User: The target is the flagellar protein FliT: MTSNEMLSTYEALSELTSTMLAAARQGEWDEVASLEARCRDHIGNLQQSGPIALDEREQRAKIAIVRAILQNDARIRALAEPRLHELQQRLSHTRQGQRGMKAYHAHRL

The starting antibody Fv, numbered sequentially along each chain, is: VH: DVQLQESGPGLVKPSQSLSLTCTVTGYSIASLQSRNWIRQFPGNKLEWMGYISYEGFTNYNPSLKSRISITRDTSKNQFFLQLNSVTTEDTATYYCAIIGFIDDYWGQGTLVTVSA VL: DIVLTQSPTIMSVSPGEKVTLTCSASSSLSDSRIYWYQQKPGSSPKVWIYSASDLASGVPARFSGSGSGTSYSLTISSMEAEDAASYFCLQASETPYTFGGGTKLELK

Folding the sequences together gives this model.
């Protein structure tokens, strides 16, 4: 994987997490889960790569992209926690309803 | 280097659709970045209209979401704006742009006038 | 939507003066994904600063950007005639992306 390919993978993650946040705000949690699965594919590709040298401009871009991803994740989590609590109250211990929300929390970056 | 160019009709009648093409040329990592449409109104106010991502996902400004469509043709390295049901308030200079973390490119802009 | 407020709307400065342009966000941008654009009449906006503080290629060293959270600024250490332009901030932390209203910087 080249440095350009690595940065493009980080940018794709930023775009996916932005799309996930928009979906979460509209209450479309099935779409959030689908987009998260695509994020896992990109993360897997990054984890399989060996060390990649970045120049100073590229390193600053990577840091900025990671900040954007983390902000999106934090905002998605803030929207998910009230929903998980509400679902637990309404569904009275159904394990399948709780499993979907727990899987989202367990599989993020 | 990367260049963006807007093309399309400069005059559109009210209630019709505005259609623009952005053609992207040059080699760069910008080919993997989101492609945006932005407009600048008389009086210089800028509005982000939406983007289409490399993977084909769209994000639209909610102020436009029932009227806007952004599509692409990756084989020609082009992306498109359609804005339906236009009014005179849609008169603006329309830009296509790549707004990335490492690169940022804007077209020269094209004025679209909505007038009877 | 995140509202960006730029003040002042117009600023007149003498050559050699220090200039500070501000951009305030209605909610915190923990990733600080603020861009600054310079626009001269008849031209498209040109990126001046990425991610609050990273100068774009070719931007003179007298420019700097700073800020975090809700408060961001662009500083010119010594005003020059070619710096007269309109300056816009953009947040790209979340969609919809939003622009500030701009500051027109004029030479006195």
């Amino acid at each position: 994987m080249t440095s350009n390919e690595m940065l493009s993978t980080y940018e794709a993650l930023s775009e996916l997490t932005s799309t996930m946040l928009a979906a979460a705000r509209q209450g479309e949690w099935d779409e959030v889960a689908s987009l998260e699965a695509r994020c896992r594919d990109h993360i897997g590709n990054l984890q399989q790569s060996g060390p990649i040298a970045l120049d100073e401009r590229e390193q600053r871009a990577k840091i900025a992209i990671v900040r954007a991803i983390l902000q999106n994740d934090a905002r998605i989590r803030a929207l998910a926690e009230p929903r998980l609590h509400e679902l637990q109250q309404r569904l009275s211990h159904t394990r399948q309803g709780q499993r979907g929300m727990k899987a989202y929390h367990a599989h993020r970056l | 280097d990367v260049q963006l160019q807007e093309s399309g009709p400069g005059l559109v009648k009210p209630s019709q659709s505005l259609s623009l093409t952005c053609t992207v040329t040059g080699y760069s990592i910008a080919s993997l970045q989101s492609r945006n449409w932005i407009r600048q109104f008389p009086g210089n106010k800028l509005e982000w209209m939406g983007y289409i991502s490399y993977e084909g996902f769209t994000n639209y400004n909610p102020s436009l979401k029932s009227r806007i469509s952004i599509t692409r043709d990756t084989s020609k390295n082009q992306f498109f704006l359609q804005l339906n049901s236009v009014t005179t308030e849609d008169t603006a200079t329309y830009y296509c742009a790549i707004i990335g973390f490492i690169d940022d490119y804007w077209g020269q802009g094209t004025l679209v006038t909505v007038s009877a | 939507d995140i509202v960006l407020t730029q003040s002042p709307t117009i600023m007149s400065v003498s050559p050699g003066e220090k200039v500070t342009l501000t951009c305030s966000a209605s909610s915190s941008l923990s990733d600080s994904r603020i861009y600054w654009y310079q626009q001269k009449p008849g031209s498209s906006p040109k990126v001046w600063i990425y991610s609050a503080s990273d100068l774009a290629s070719g931007v003179p060293a007298r420019f700097s950007g700073s800020g975090s959270g809700t408060s961001y600024s662009l500083t010119i250490s010594s005003m020059e005639a070619e710096d007269a332009a309109s300056y816009f901030c953009l947040q790209a932390s979340e969609t919809p992306y939003t622009f500030g209203g701009g500051t027109k910087l004029e030479l006195k």

Expert: Every structure and binding outcome here is a computational prediction, not an assay result.

User: The first trial is VH Q33Y/F57N. Is it worth making?

Expert: Probably not; binding is predicted to fall. VH Phe57 rests against FliT Leu16, Leu35 and Arg38, whereas the small, polar asparagine only grazes Arg38. VH Tyr33 still lies against FliT Glu11 but lacks the glutamine's hydrogen bond. Either loss could be responsible.

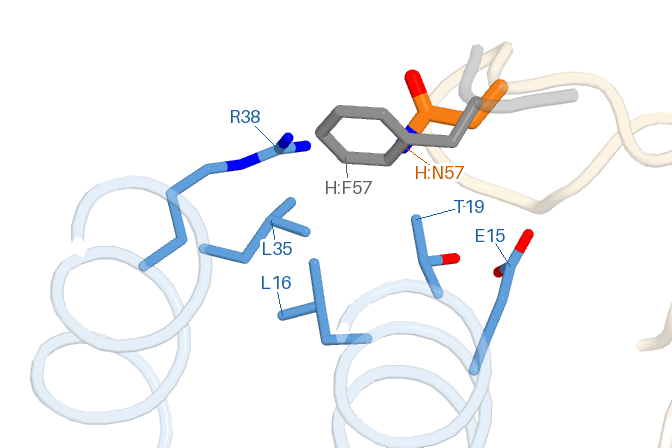
VH F57N is shown near FliT Leu16, Leu35 and Arg38, with the old side chain gray, the new one orange and target residues blue. Dashes in these pictures mark polar contacts in a single prediction; a bond that most other predictions lack is treated as absent in the text.

User: Should VH Q33N/E55W count as an upgrade or a downgrade?

Expert: A predicted downgrade. VH Glu55 forms a salt bridge with FliT Arg38 and a hydrogen bond with His42. Tryptophan packs against both, and against Ala12, but makes neither bond. The shorter VH Asn33 also loses the hydrogen bond to FliT Glu11.

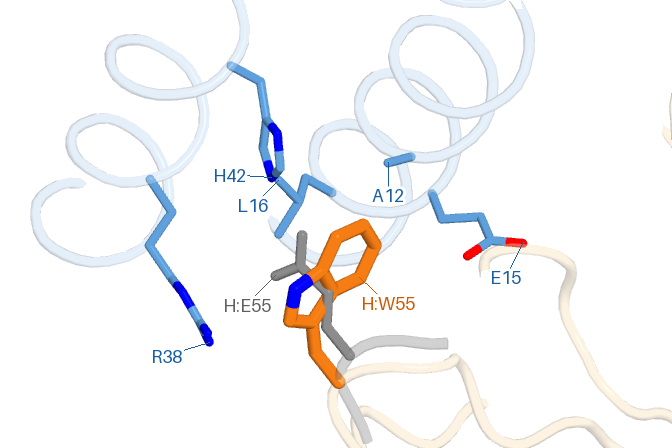
VH E55W is shown with FliT Ala12, Arg38 and His42.

User: Would VH N59G with VL S30L be a gain or a loss?

Expert: A loss, as modelled. VL Leu30 trades serine's hydrogen bonds to FliT Gln71 for packing on Arg67, Ala68 and Gln71, while VH Gly59 gives up a faint contact with FliT Ala22. The whole pose shifts too, making the cause hard to assign.

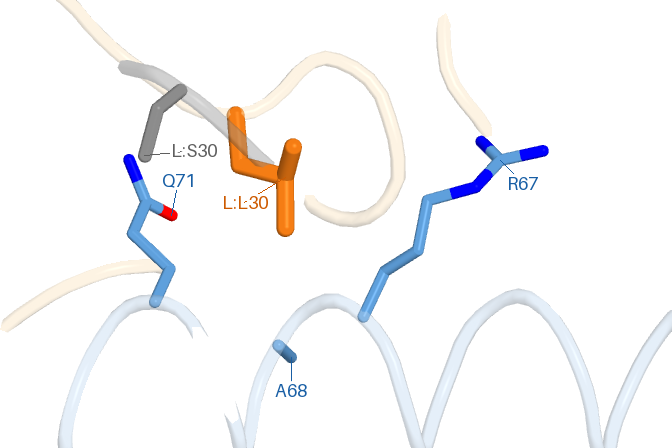
VL S30L is shown near FliT Arg67, Ala68 and Gln71, with the old binder laid onto the new pose.

User: How does binding shift, if at all, with VH Y54S?

Expert: It is predicted to shift upward. VH Tyr54, in CDR-H2, hardly reaches FliT Glu15, but serine hydrogen-bonds to it through both backbone and side chain. The short hydroxyl probably suits this carboxylate better, outweighing lost packing on FliT Asn4 and Ser8. This design becomes the template, the basis for further mutations.

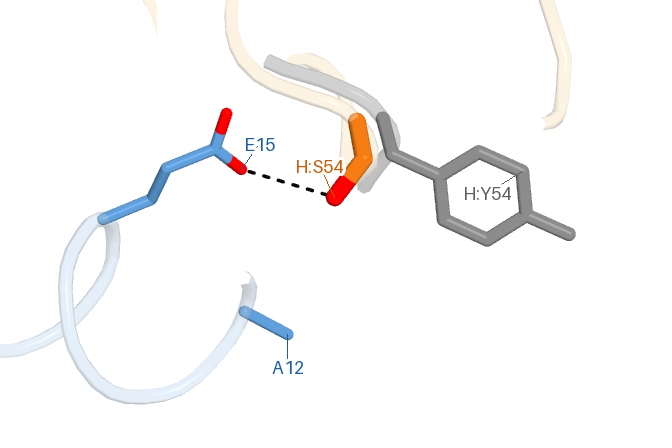
VH Y54S is shown with FliT Ala12 and Glu15.

User: With VH L32G/Q33G, would the binder hold FliT more firmly?

Expert: Yes, more firmly in the prediction. In the template, VH Leu32 has no lasting contact and VH Gln33 only leans on FliT Glu11. The glycines make backbone hydrogen bonds to FliT Ser8 and Glu11, perhaps because CDR-H1 can now approach the helix more closely. VH Arg35 also gains a salt bridge to FliT Glu15, and VH Phe101 a backbone bond to Glu11. Both mutations join the template.

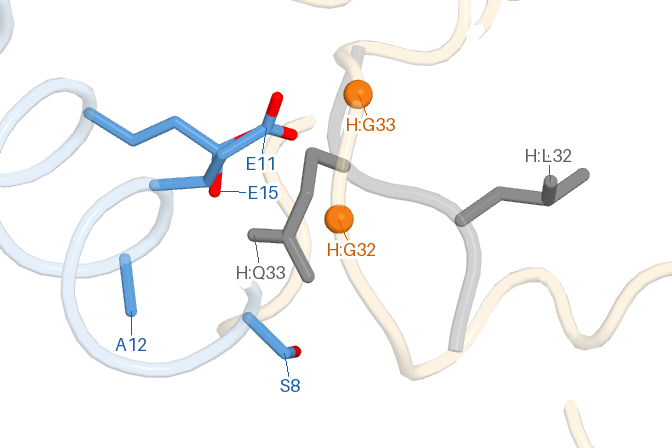
VH L32G/Q33G is shown with FliT Ser8, Glu11, Ala12 and Glu15.

User: Is VH E55D/N59Q worth it?

Expert: Probably, yes. A gain in binding is predicted. VH Asp55 keeps the glutamate's contacts with FliT Leu16, Arg38 and His42. VH Asn59 only brushes FliT Ala22, while the longer glutamine hydrogen-bonds to Ser18. That bond is a plausible contributor, but neither mutation is tested alone. The template takes both.

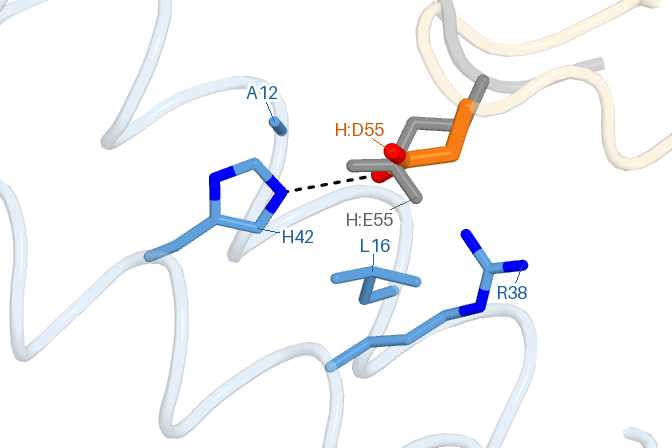
VH E55D is shown with FliT Leu16, Arg38 and His42.

User: Is VL S57N/S93I a step down or up from the template?

Expert: A step down, by the prediction. VL Ser93 hydrogen-bonds to FliT Gln71 through backbone and side chain, and isoleucine, with no hydroxyl, scarcely meets it. VL Ser30 loses its backbone bond to the same residue. VL Asn57 adds only a glancing contact with FliT Arg57.

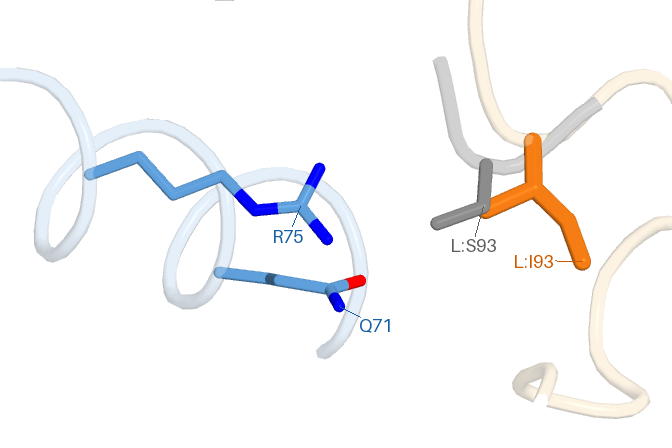
VL S93I is shown with FliT Gln71 and Arg75.

User: Is VH I102F with VL D54F a gain or a loss?

Expert: A large predicted loss. VH Ile102 fits against FliT Arg57, Glu58 and Ala61, with a backbone bond to Arg57, but phenylalanine keeps only the Ala61 contact. VL Phe54 still touches FliT Arg60 but cannot replace the aspartate's salt bridge. Both shape and charge may matter.

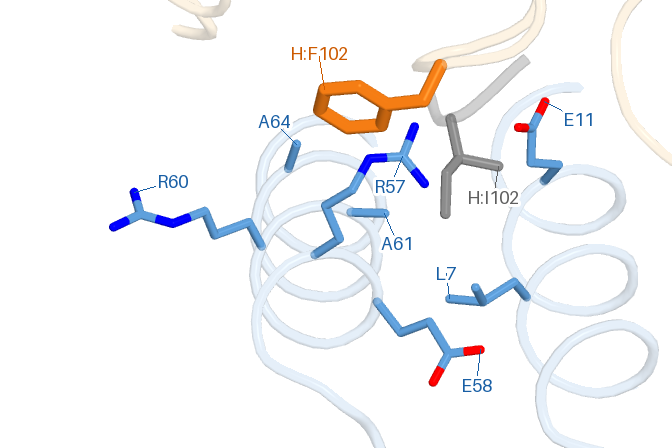
VH I102F is shown with FliT Arg57, Glu58, Arg60 and Ala61.

User: Which way, if any, does VL D31Q move binding?

Expert: Downward, as computed. VL Asp31 sits against FliT Arg67, Ala68 and Gln71 and hydrogen-bonds to Gln71, whereas glutamine makes no stable contact. VL Ser30 and Ser93 lose bonds to FliT Gln71 as well, suggesting that the aspartate helps position this whole cluster.

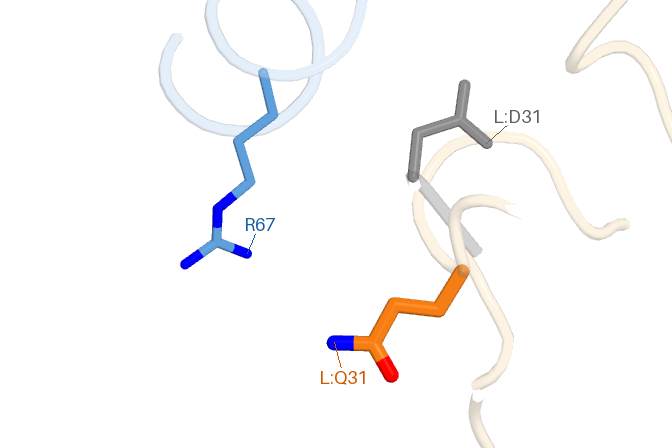
VL D31Q is shown near FliT Arg67, with the old binder laid onto the new pose.

User: Would VL L29N/E94Q give a firmer hold?

Expert: No, a weaker hold is expected. VL Glu94 forms salt bridges with FliT Arg25 and Arg75, and glutamine, similar in size but neutral, only skims them. VL Asn29 loses leucine's marginal contact with FliT Gln71, and neighbouring VL Ser30 loses its bonds there, so charge may not be the only cause.

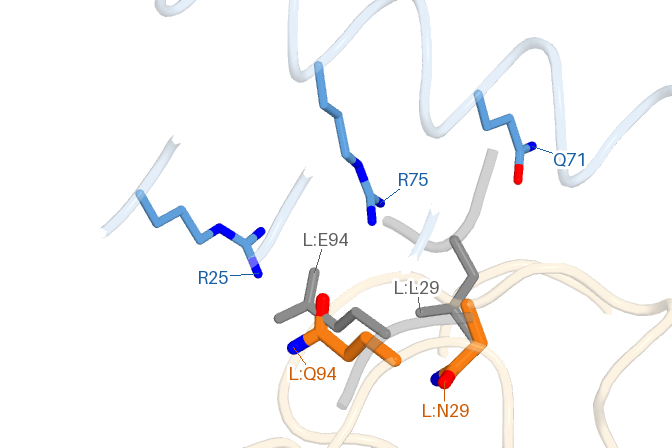
VL L29N/E94Q is shown with FliT Arg25, Gln71 and Arg75.

User: What about VH G33Y? Is that worthwhile?

Expert: Probably not; binding is predicted to fall sharply. Tyrosine packs against FliT Glu11 but forfeits glycine's backbone bond to it. VL Asp31 and Ser93 also lose bonds to FliT Gln71, so bulk here may disturb how the whole Fv sits.

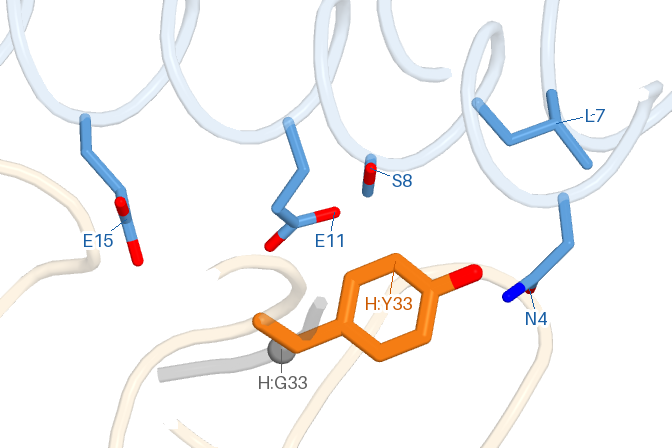
VH G33Y is shown with FliT Ser8, Glu11 and Glu15.

User: Does VH F57I/F101Y rate as an upgrade or a downgrade?

Expert: A downgrade in predicted binding. VH Phe57 covers FliT Leu16, Thr19, Leu35 and Arg38, while isoleucine reaches only Thr19. In CDR-H3, VH Phe101 lies against FliT Glu11, Ser14, Ala64, Ile65 and Ala68. Tyrosine loses Ser14 and Ala68, possibly because its hydroxyl fits poorly between these helices.

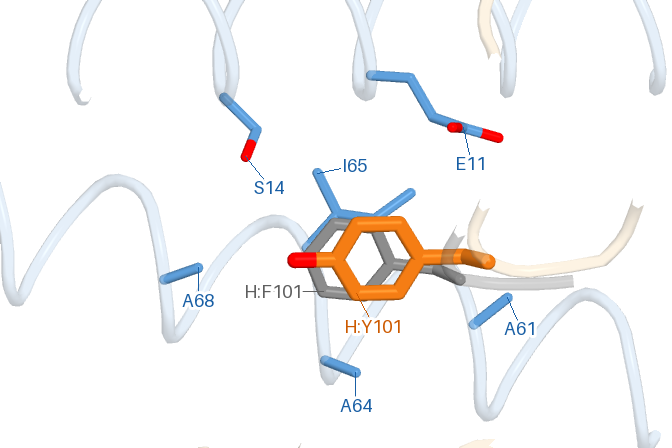
VH F101Y is shown with FliT Glu11, Ser14, Ala64, Ile65 and Ala68.

User: Does binding shift with VH S54P?

Expert: It shifts far downward in the prediction. Proline touches FliT Glu15 but has neither a hydroxyl nor a backbone NH to donate, and both of serine's hydrogen bonds disappear. So does the salt bridge from VH Arg35, which likely leaves that glutamate short of partners.

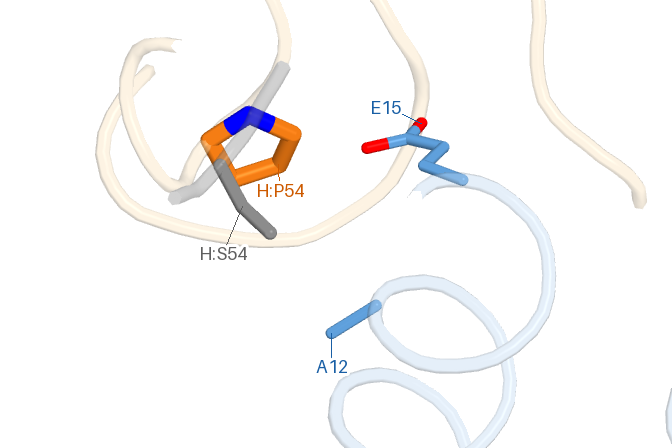
VH S54P is shown with FliT Ala12 and Glu15.

User: Would the binder grip more tightly with VH R35H/F101M?

Expert: No, much less tightly, as modelled. VH His35, shorter than arginine and mostly neutral, loses the salt bridge to FliT Glu15. VH Met101 keeps the backbone bond to FliT Glu11 but packs only against Ala64 and Ile65. The two effects cannot be separated here.

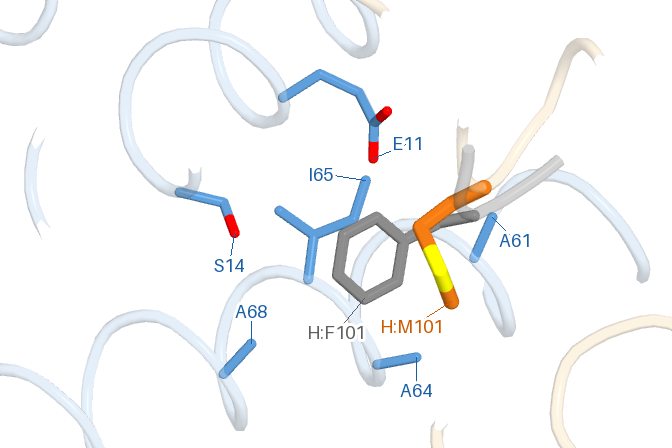
VH F101M is shown with FliT Glu11, Ser14, Ala64, Ile65 and Ala68.

User: Does binding gain or lose from VH S31L/F101W?

Expert: It is predicted to lose. VH Leu31 makes fuller contact with FliT Ser8 than serine does, but VH Trp101 loses FliT Ser14. VH Asp55 and Phe57 also slip off FliT Leu16 and Thr19, respectively. The added bulk may be nudging other contacts apart.

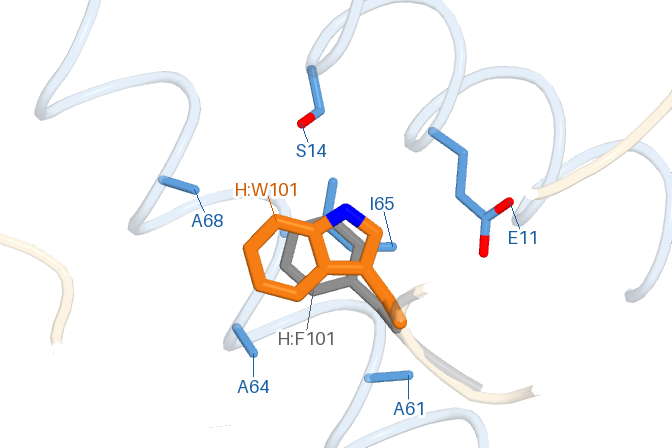
VH F101W is shown with FliT Glu11, Ser14, Ala64, Ile65 and Ala68.

User: How does VL S28Y/S57Y shift binding, if at all?

Expert: No real shift is predicted. Whether serine or tyrosine, VL position 28 only grazes FliT Arg75, and VL position 57 has no persistent contact. Both appear peripheral, and the template stays as it is.

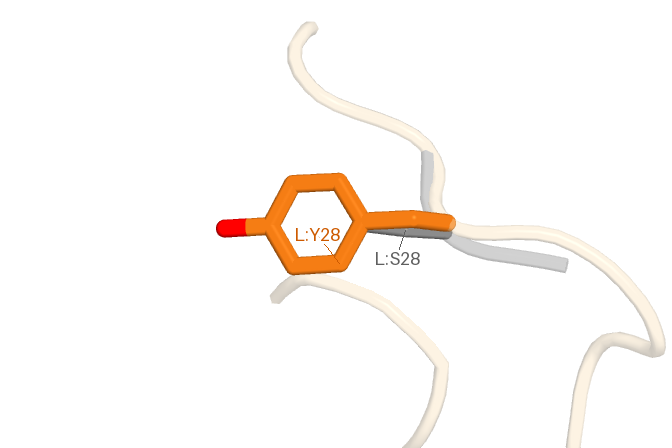
VL S28Y is shown with no FliT residue close enough to draw.

User: Would VH F101D with VL S93D hold the target more firmly?

Expert: No, far less firmly, according to the prediction. VH Asp101 gives up much of the ring's packing and puts a negative charge beside FliT Glu11, where repulsion is likely. VL Asp93 gains a salt bridge to FliT Arg75 but loses serine's hydrogen bonds to Gln71.

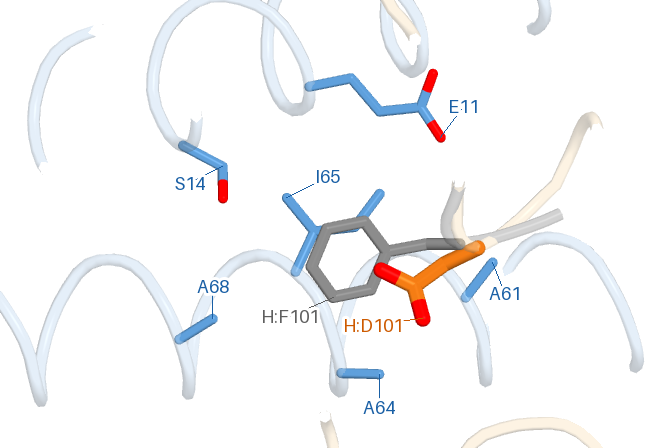
VH F101D is shown with FliT Glu11, Ala61, Ala64 and Ile65.

User: Which design comes out best overall?

Expert: The one carrying VH L32G/Q33G/Y54S/E55D/N59Q, with VL unchanged. It is predicted to bind far better than the start, and its interface is modelled with confidence.

Its sequence is: VH: DVQLQESGPGLVKPSQSLSLTCTVTGYSIASGGSRNWIRQFPGNKLEWMGYISSDGFTQYNPSLKSRISITRDTSKNQFFLQLNSVTTEDTATYYCAIIGFIDDYWGQGTLVTVSA VL: DIVLTQSPTIMSVSPGEKVTLTCSASSSLSDSRIYWYQQKPGSSPKVWIYSASDLASGVPARFSGSGSGTSYSLTISSMEAEDAASYFCLQASETPYTFGGGTKLELK

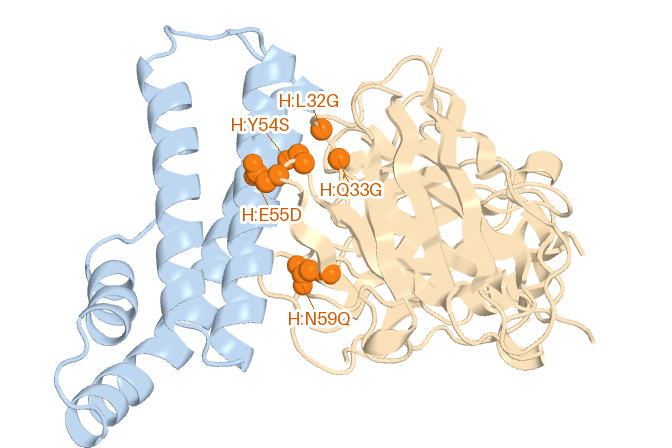
The final complex is shown with FliT pale blue, the binder pale orange and side chains that differ from the start as orange spheres.

User: What does FliT want from a binder?

Expert: Along FliT Ser8, Glu11 and Glu15, the predictions favor small residues that allow close hydrogen bonding: glycines at VH 32 and 33 and serine at VH 54, with VH Arg35 supplying a positive charge. They favor phenylalanine at VH 57 and 101 and isoleucine at VH 102 for packing, and acids facing the target's arginines: VH Asp55 for Arg38, VL Asp54 for Arg60, and VL Glu94 for Arg25 and Arg75. VH Gln59 reaches FliT Ser18, while short polar residues, VL Ser30, Asp31 and Ser93, surround FliT Gln71.

Many of these preferences are inferred from paired mutations. With that caution, the predictions argue against bulk at VH 33, proline at VH 54, replacing the packing residues, neutralizing the salt bridges, placing an acid beside FliT Glu11, and lengthening the side chains that bond to FliT Gln71.